Mutating an antibody Fv against a bacterial OmpA family protein

An arginine on one of the target's helices sits at the heart of this binding site, among other basic residues, a hydrophobic patch and several loops. The target is a bacterial OmpA family protein, possibly a single domain of it, and the binder is an antibody Fv. All structures and changes in binding are computational predictions, unconfirmed by measurement.

Target sequence: MKPDGAKILDRLVEFLNQNPDKRVELEGHADWIGTEKYNQGLSERRAASVRNYLVKKGINLNRITTRGFGELKPIADNKTREGRAKNRRVEVKVR

Starting Fv: VH: QVQLVETGGGLVQPGGSLRLSCEASEITLSKYEMTWVRQAPGKGLEWVSLIDEDGNTYLSDSLKGRFTVSRDNSKNTMNLEMNSLRAGDTAVYYCARLGGPNPRIIDVWGQGTTVTVSS VL: AIQLTQSPSSLSASVGDRVTITCQATHDLYTEFNWYQQKPGKAPKLLIYDADSLHTGVPSRFSGSGFGTTFTFTISSLQPEDIATYFCHQSYDSEQIFGPGTKVEIK

Backbone model:
């Protein structure tokens, strides 16, 4: 069973509330369908959607950075439907 | 006001072919991703194909091998070539623009053209 | 491939009622999710984009919400002109997948 992304982010909110000195970097990614310019913009918007969720839940904006990598950092084979699904993601880096 | 107008629908026998055209006014089609979406009588919306700004084409897995999408920039039209038609292809075919507030959101639809596959 | 389910498949409500429609996705779509209205004999019309943003010219009685796999669409006070079928739509990947639709009627 695949966990709900909102539930995962709610756990991140709880962690950040308990650790006020921690910051988070949100890294957006896309699969390779479409142009690189399109996918750069998409990956940035995807990261921003997660940031907006955290801010709505009370995390201060100055604790959050976002960055889009477009299609340029795949973690799975873009030639398969399943690989492309894995590449469409936001990675969370806690500092 | 941006308008999309589909033409080329009609009655065709199973196994036949048909070519749909989508003509745009007040926009240049090659600056947008464009899509075909169909709707069988009484049914929901089913994606058919997409052509991106660079002219790359993508088709629904269920229709590959039978349909081809293309764009003619000199006429500002998008076309759908439909071959080996079956009863299940009976539908209203809409052309549509992806864009507006964000890419990949359909913000302009044509009125649709009806394809009926019947013996 | 991403699959969308939509409930209810149909509903009947009185003018002034609050109407809620829910879509579920098989994949985390973040907020890349949209809602369309289709009246009989007409092309679909965009109402809500990016889960909760109201498209230009759409009455404020329409709203949306959601993140991830569950998205809701609400008409706060149903009007006679809102008789239509409502479709959810994902814009997460290049495949333009729609939900099966919810037919809304007036009692």
């Amino acid at each position: 069973m695949k966990p709900d992304g909102a539930k995962i982010l709610d756990r991140l909110v709880e962690f950040l509330n308990q650790n006020p000195d921690k910051r988070v970097e949100l890294e957006g990614h896309a699969d390779w369908i479409g142009t690189e310019k399109y996918n750069q913009g998409l990956s940035e918007r995807r990261a921003a959607s997660v940031r907006n969720y955290l801010v709505k839940k009370g995390i201060n904006l100055n604790r959050i950075t976002t960055r889009g990598f477009g299609e340029l950092k795949p973690i799975a084979d873009n030639k398969t439907r399943e690989g492309r699904a894995k590449n469409r993601r936001v990675e969370v880096k806690v500092r | 006001q941006v308008q999309l107008v589909e033409t080329g629908g009609g009655l065709v026998q199973p196994g036949g072919s048909l070519r749909l055209s989508c003509e745009a006014s007040e926009i240049t089609l090659s600056k947008y991703e464009m899509t075909w979406v169909r709707q069988a009588p009484g049914k929901g919306l089913e994606w058919v194909s997409l052509i991106d700004e660079d002219g790359n084409t993508y088709l629904s897995d269920s229709l590959k091998g039978r349909f081809t999408v293309s764009r003619d920039n000199s006429k500002n039209t998008m076309n759908l070539e439909m071959n080996s038609l079956r009863a299940g292809d009976t539908a209203v075919y809409y052309c549509a623009r992806l864009g507006g507030p964000n890419p990949r959101i359909i913000d302009v639809w044509g009125q649709g053209t009806t394809v009926t596959v019947s013996s | 491939a991403i699959q969308l389910t939509q409930s209810p498949s149909s509903l009947s409500a009185s003018v002034g009622d609050r109407v809620t429609i829910t879509c579920q996705a098989t994949h985390d779509l973040y907020t890349e999710f949209n809602w369309y209205q289709q009246k009989p004999g007409k092309a679909p019309k965009l109402l809500i984009y990016d889960a909760d943003s109201l498209h230009t010219g759409v009455p404020s009685r329409f709203s949306g919400s959601g993140f991830g796999t569950t998205f809701t669409f609400t008409i706060s006070s149903l009007q006679p002109e809102d008789i239509a079928t409502y479709f959810c739509h994902q814009s997460y990947d290049s495949e333009q997948i729609f939900g099966p639709g919810t037919k809304v009627e007036i009692k």

Numbering runs sequentially along each chain and follows no antibody scheme. Binder residues are marked VH or VL, and unmarked residues belong to the target.

In the starting model, that arginine, Arg46, forms a salt bridge with VL Glu32 and packs against VL Tyr30 and VL Tyr92. VL Asp93 pairs with Arg88, while VL Glu95 and VH Asp61 pair with Arg81. The third VH loop, CDR-H3, lies against Tyr38 and Arg45. Each variant is built on and compared with the best design so far, the incumbent.

Variant 1. In the VL His27Tyr variant, the interaction with the target is predicted to strengthen. The CDR-L1 histidine only grazes Lys2, near the target's N-terminus, and the tyrosine makes no steady contact, so the contacts do not explain the gain. This variant becomes the incumbent.

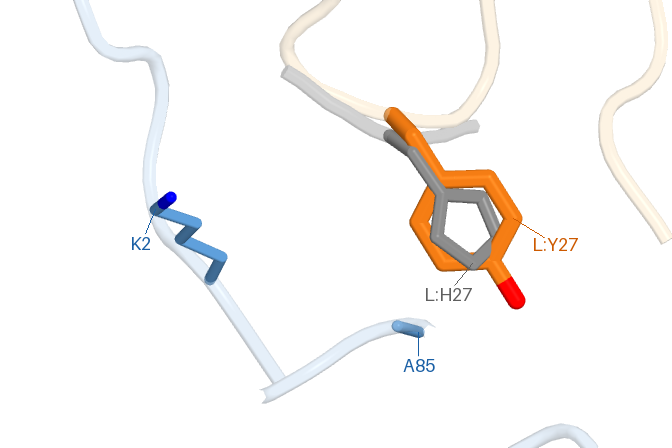
VL His27Tyr beside Lys2 and Ala85, with the old side chain gray, the new one orange and target residues blue. Dashes in these pictures mark polar contacts in a single prediction; the discussion ignores those that don't recur across predictions.

Variant 2. Predicted consequence of VH Tyr58Trp/VL Asp93Thr: greatly weakened binding. In the incumbent, VH Tyr58 in CDR-H2 rests on Ile33, and VL Asp93 in CDR-L3 packs against and ion-pairs with Arg88. The variant yields no reliable model of the complex. Threonine cannot supply the negative charge, and tryptophan may crowd the Ile33 loop, but the two effects cannot be separated. Both mutations are dropped.

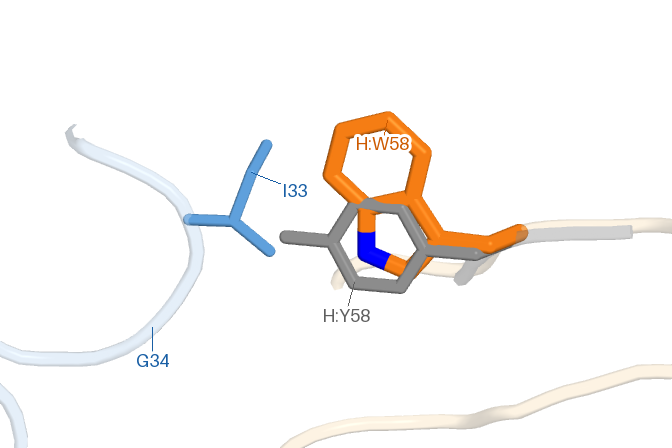
VH Tyr58Trp near Ile33 and Gly34, with the variant laid onto the incumbent's pose.

Variant 3. Engineered into the incumbent, VH Asp54Glu/VL Tyr92Trp is predicted to loosen binding. The longer VH Glu54 packs on Thr35, which the aspartate only brushes. VL Trp92 keeps the contacts with Arg46 and the packing on Arg88, but lacks the tyrosine's hydrogen bond to the Arg88 backbone. VL Asp28 gains contact with Gly5, while VL Tyr30 comes away from Arg46 and Arg89, and VH Asn102 from Arg45. The bulky indole may disturb its neighbors, though it is not tested alone. The incumbent stays.

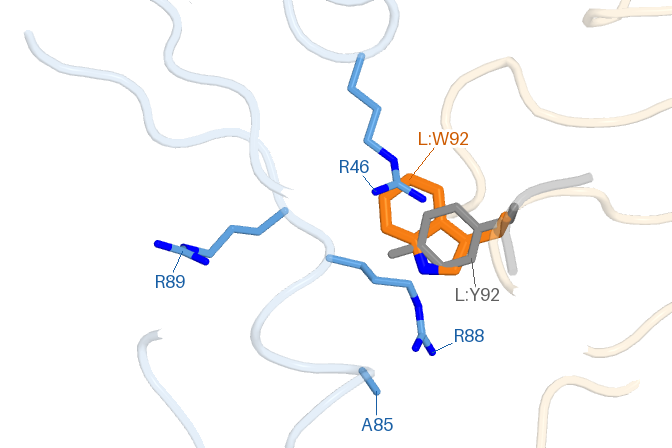
VL Tyr92Trp among Arg46, Ala85, Arg88 and Arg89.

Variant 4. In the VL Asp28Glu/Tyr30His variant, the modelled interaction is much weaker, and no dependable pose emerges. VL Asp28 lies at the fringe, near Lys2 and Gly5. VL Tyr30, by contrast, packs against Arg46, Val50, Arg89 and Val90 and hydrogen bonds to the Val90 backbone. A shorter, more polar histidine probably cannot span this space between helix and strand, making it the likelier cause. Neither mutation is kept.

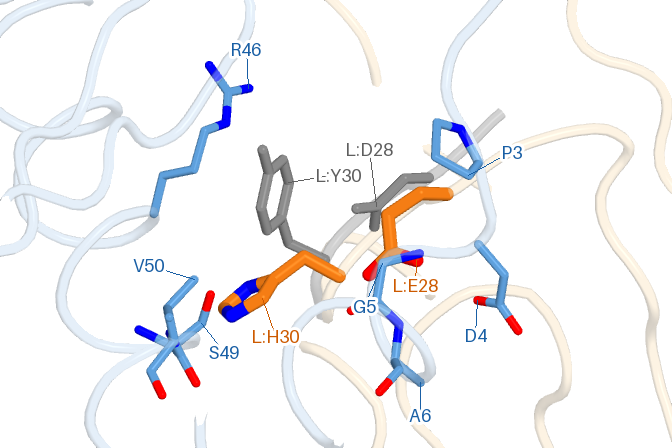
VL Asp28Glu/Tyr30His laid onto the incumbent's pose, near Pro3 through Ala6, Arg46, Ser49 and Val50.

Variant 5. Expected consequence of VL Tyr30Asn/Tyr92Asp: severely weakened binding. Both aromatic rings that pack on Arg46 give way to small polar groups, and the Fv cannot be placed with confidence. Aspartate might seem a natural partner for Arg46 and Arg88, but arginine also presents a flat guanidinium face and an aliphatic stem that suit a ring. Losing that packing plausibly outweighs any added attraction, and the pair is discarded.

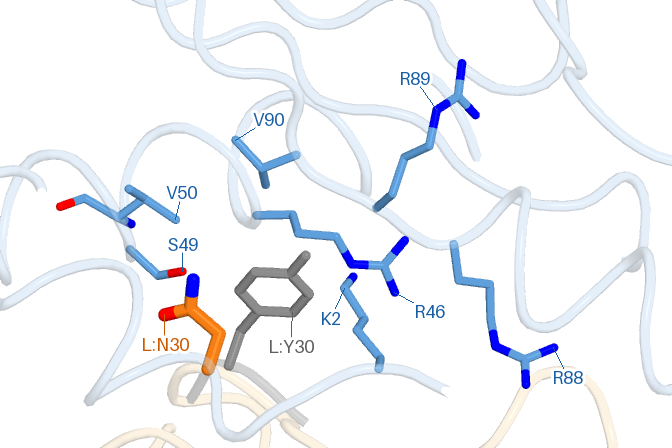
VL Tyr30Asn laid onto the incumbent's pose, with Arg46, Val50, Arg89 and Val90 among the surrounding residues.

Variant 6. Introduced into the incumbent, VL Glu95Ser is predicted to loosen binding sharply. The CDR-L3 glutamate forms a salt bridge with Arg81; with a short, neutral serine there, no trustworthy pose is found. Because this is the only mutation, the loss traces to this position, most likely to the missing ion pair. The glutamate stays.

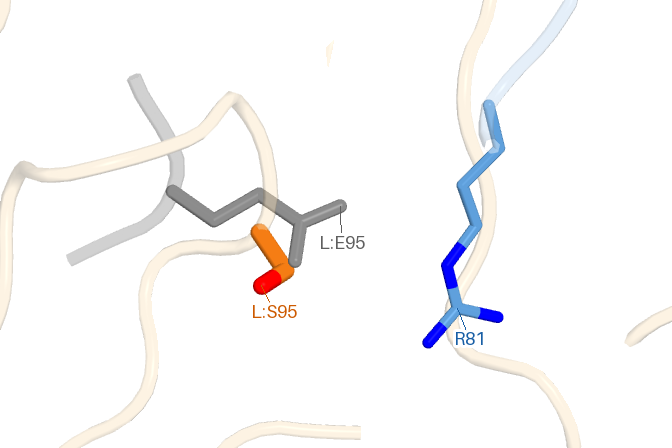
VL Glu95Ser beside Arg81.

Variant 7. In the VH Glu33Leu/Asn102Glu variant, the computed interaction is roughly preserved. VH Leu33 in CDR-H1 packs on Tyr38, whereas the glutamate only skims Gly34. VH Glu102 in CDR-H3 retains the asparagine's packing on Arg45 and adds a salt bridge to it, and VH Arg104 pairs with Asp31. However, VH Lys64 approaches the like-charged Arg81, and VL Tyr30 leaves Arg89. Gains and costs appear to cancel, and the incumbent stands.

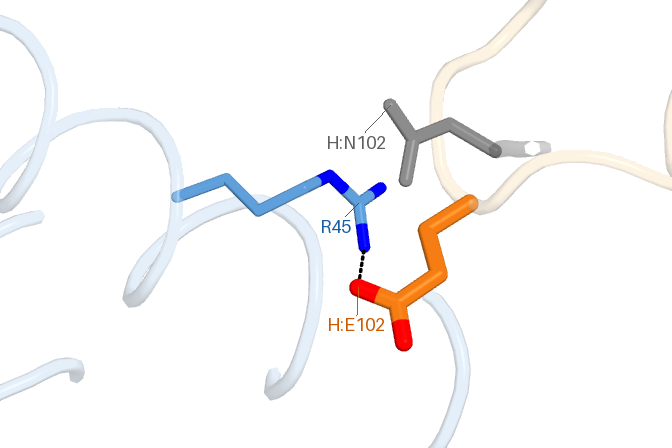
VH Asn102Glu beside Arg45.

Variant 8. Predicted consequence of VH Arg104Tyr: much weaker binding. This CDR-H3 arginine packs on Tyr38 and hydrogen bonds both to that residue and to the Ile33 backbone. The variant has no well-defined pose. Tyrosine offers a flat surface, but presumably cannot match the flexible reach and polar bonding of arginine. The mutation is rejected.

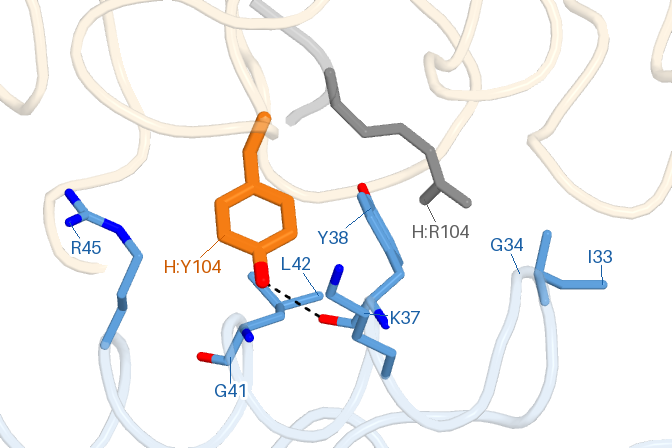
VH Arg104Tyr with Ile33, Gly34, Tyr38, Leu42 and Arg45 nearby.

Variant 9. Built into the incumbent, VL Glu32Tyr/Glu95Gln is expected to loosen binding drastically. The mutations remove the carboxylates that pair with Arg46 and Arg81, respectively, and no convincing complex results. Glutamine keeps the shape of glutamate without its charge. Since changing VL Glu95 alone already has so large an effect, the contribution of VL Glu32 remains uncertain. Both glutamates are retained.

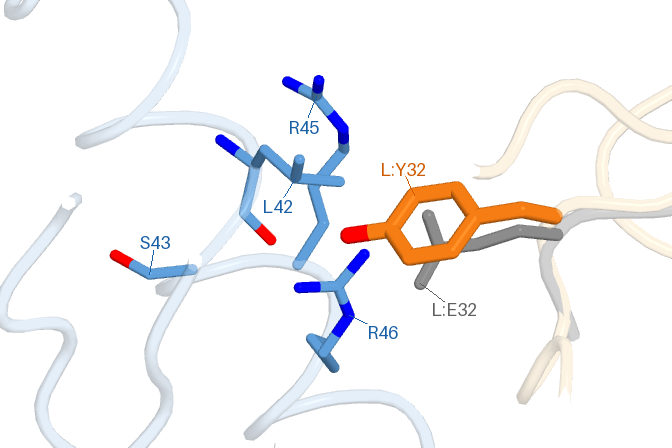
VL Glu32Tyr laid onto the incumbent's pose, near Leu42, Ser43, Arg45 and Arg46.

Variant 10. In the VL Glu95Trp variant, the predicted interaction is weakened. The indole packs on Arg81 in place of the salt bridge, and VH Asn102 loses its packing on Arg45. The drop is smaller than with serine, which suggests that a broad ring against the arginine partly compensates for the missing charge. The incumbent is unchanged.

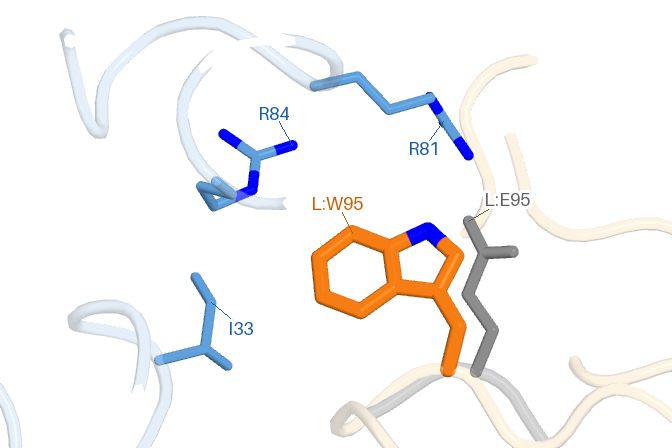
VL Glu95Trp near Ile33, Arg81 and Arg84.

Variant 11. Modelled consequence of VH Asn102Gly/Arg104Tyr: weakened binding. The glycine all but gives up the asparagine's packing on Arg45. VH Tyr104 keeps a hydrogen bond to the Ile33 backbone and packs on Tyr38 and Leu42, but the hydrogen bond to Tyr38 is gone. VH Pro103 also reaches Leu42, and VL Asp50 pairs with Arg45. The loss is milder than with the tyrosine alone, perhaps because glycine lets the loop adjust. Neither mutation is adopted.

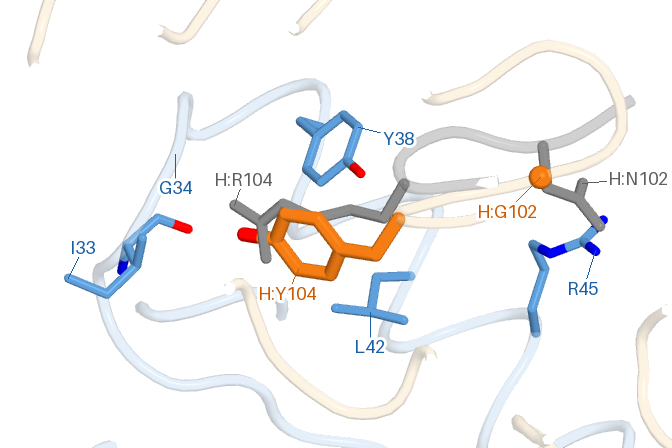
VH Asn102Gly/Arg104Tyr facing Ile33, Gly34, Tyr38, Leu42 and Arg45.

Variant 12. Engineered into the incumbent, VH Pro103Ser is predicted to tighten binding. The proline packs on Tyr38 and Arg45, whereas the serine hydrogen bonds to Tyr38 through its backbone. VH Asn102 shifts from Arg45 to Gly41, and both VH Asp52 and VH Tyr58 gain contact with Gly34. Removing the proline ring frees a backbone amide and relaxes the loop, which may let VH settle more closely. This variant is the new incumbent.

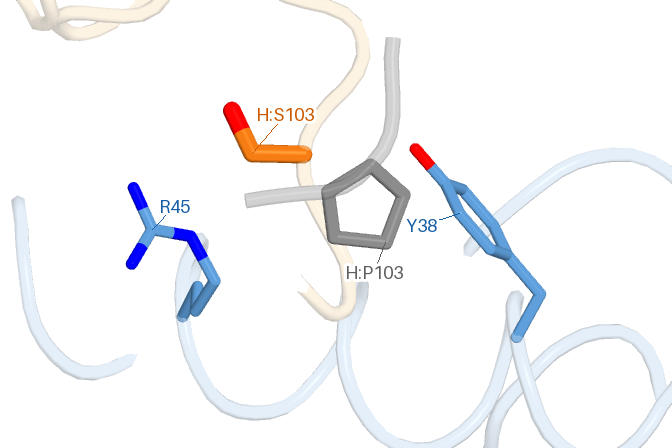
VH Pro103Ser beside Tyr38 and Arg45.

Variant 13. In the VH Pro101Tyr/VL Tyr92Phe variant, the computed interaction is strengthened. Neither side chain at VH 101 touches the target steadily. VL Phe92 keeps the packing on Arg46 and Arg88 and the backbone hydrogen bond to Arg46, so the hydroxyl's bond to Arg88 seems dispensable. VH Ser103 gains a hydrogen bond to Arg45, although VH Glu33, VH Asp52 and VH Asp54 lose packing on Tyr38, Gly34 and Thr35, respectively. The benefit cannot be assigned to either mutation, and both are carried forward.

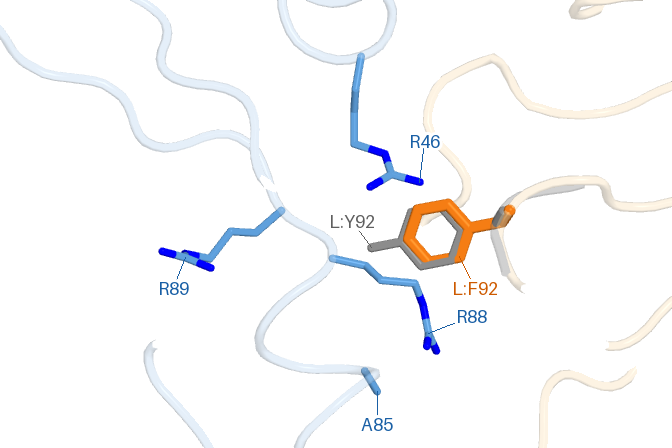
VL Tyr92Phe among Arg46, Ala85, Arg88 and Arg89.

Variant 14. Expected consequence of VH Glu53Ser/Arg104Ile: greatly weakened binding. The short VH Ser53 scarcely reaches Thr35, on which the glutamate packs. VH Ile104 still rests on Tyr38, but the hydrogen bonds to Ile33 and Tyr38 disappear. So do those from VH Asn102 and VH Ser103 to Arg45, along with VL Phe92's packing on Arg46. New contacts, VL Asp50 with Arg45 and VL Phe67 with Ser49, apparently cannot make up for these losses. The incumbent stays.

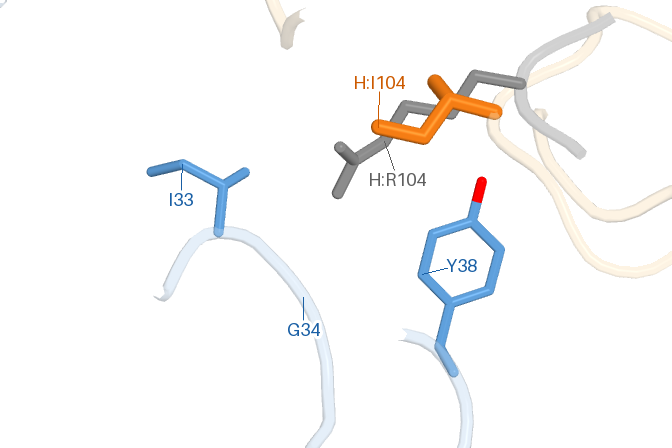
VH Arg104Ile beside Ile33, Gly34 and Tyr38.

Variant 15. Placed in the current incumbent, with its altered CDR-H3, VH Arg104Tyr is predicted to loosen binding greatly. The tyrosine packs on Tyr38, as VH Glu33 now does, but the hydrogen bonds to Ile33 and Tyr38 are lost, and VH Ser103 releases Arg45. As with isoleucine, packing seems a poor substitute for the polar network around the arginine, which is kept.

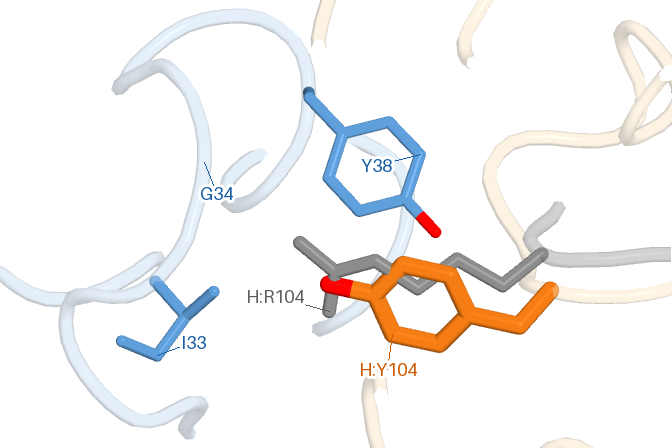
VH Arg104Tyr beside Ile33, Gly34 and Tyr38.

Variant 16. In the VH Tyr58Val/VL Tyr27Trp variant, the modelled interaction is strengthened. The compact valine maintains the hydrophobic contact with Ile33, and VH Asp52 regains Gly34. VL Tyr27 by now just grazes Ala85, whereas the larger tryptophan packs on both Ala85 and Lys2. A better fit at either position could account for the gain, and the pair enters the incumbent together.

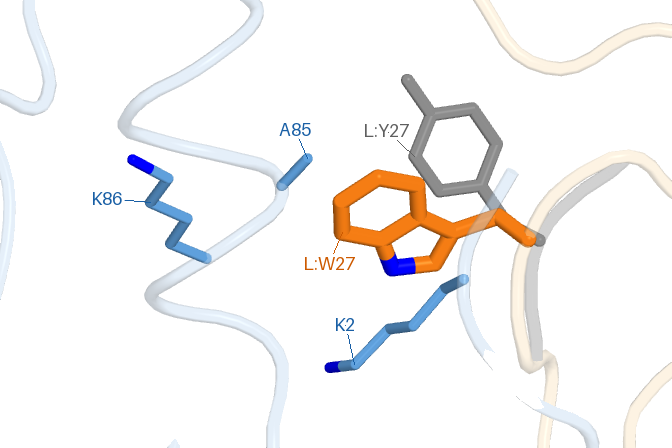
VL Tyr27Trp near Lys2, Ala85 and Lys86.

Variant 17. Predicted consequence of VH Asp52Tyr: much weaker binding. The CDR-H2 aspartate lies against Gly34, and the tyrosine contacts both Gly34 and Ile33, but the pose shifts. VH Val58 loses Ile33, and VH Arg104 loses its hydrogen bonds to Ile33 and Tyr38. The ring is probably too large for this close approach to the target's backbone. The aspartate remains.

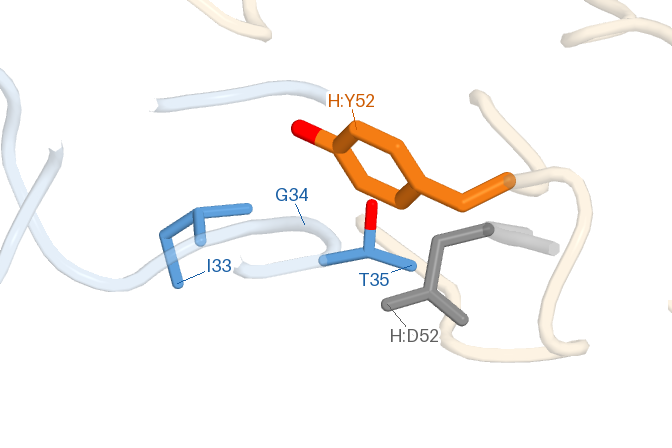
VH Asp52Tyr against Ile33, Gly34 and Thr35.

Variant 18. Engineered into the incumbent, VH Ser103Pro/VL Phe92Tyr, which restores two starting residues, is predicted to loosen binding substantially. The proline forfeits the hydrogen bond to Arg45 and hardly contacts it or Tyr38. The tyrosine recovers its bond to the Arg88 backbone but stops packing on Arg46. VH Asp52 replaces VH Val58 against Ile33, VL Phe67 reaches Ser49, and VH Lys64 nears the like-charged Arg81. The result agrees with variant 12 in favoring serine, though the tyrosine may also contribute. Both reversions are dropped.

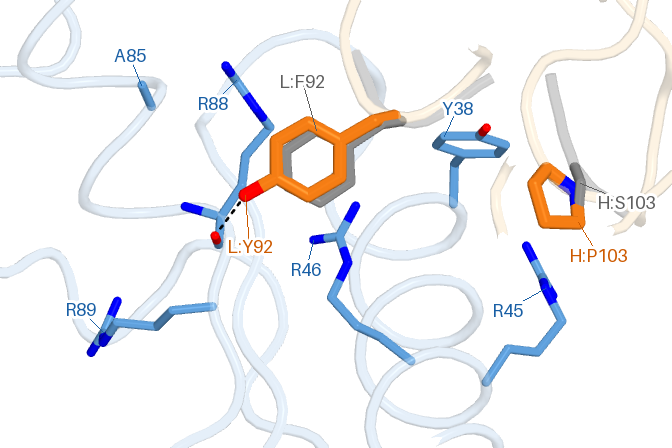
VH Ser103Pro/VL Phe92Tyr with Tyr38, Arg45, Arg46, Ala85, Arg88 and Arg89.

The best design overall is variant 16, carrying VH Tyr58Val/Pro101Tyr/Pro103Ser and VL His27Trp/Tyr92Phe relative to the start. It is predicted to bind far better than the starting Fv, and its interface is modelled with confidence.

Final Fv: VH: QVQLVETGGGLVQPGGSLRLSCEASEITLSKYEMTWVRQAPGKGLEWVSLIDEDGNTVLSDSLKGRFTVSRDNSKNTMNLEMNSLRAGDTAVYYCARLGGYNSRIIDVWGQGTTVTVSS VL: AIQLTQSPSSLSASVGDRVTITCQATWDLYTEFNWYQQKPGKAPKLLIYDADSLHTGVPSRFSGSGFGTTFTFTISSLQPEDIATYFCHQSFDSEQIFGPGTKVEIK

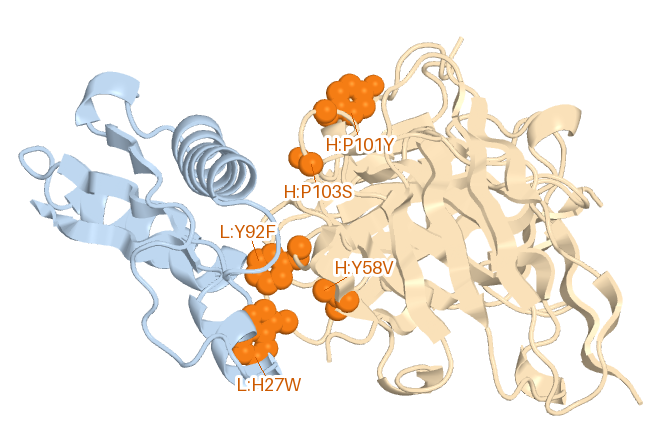
The final complex, with the target pale blue, the binder pale orange and the side chains that differ from the start shown as orange spheres.

For this target, the predictions favor a binder that meets arginines with both acids and aromatic rings. VL Glu95 opposite Arg81 is the best-supported acid. VL Glu32 at Arg46 and VL Asp93 at Arg88 also appear worth keeping, although each is changed only alongside another mutation. The favored rings are tyrosine at VL 30, reaching Val90, and phenylalanine at VL 92, against Arg46 and Arg88, with tryptophan at VL 27 covering Lys2 and Ala85. VL Phe67, a framework residue, covers Ala6, Leu9, Val50 and Tyr53, but is never varied.

In VH, the predictions favor arginine at 104 to bond with Ile33 and Tyr38, serine at 103 to engage Arg45, and compact side chains against the Ile33–Gly34 loop, such as aspartate at 52 and valine at 58. They argue against neutralizing the paired acids, replacing the rings around Arg46 with small polar groups, returning proline to VH 103, exchanging the hydrogen bonds of VH Arg104 for packing, and adding bulk against Gly34.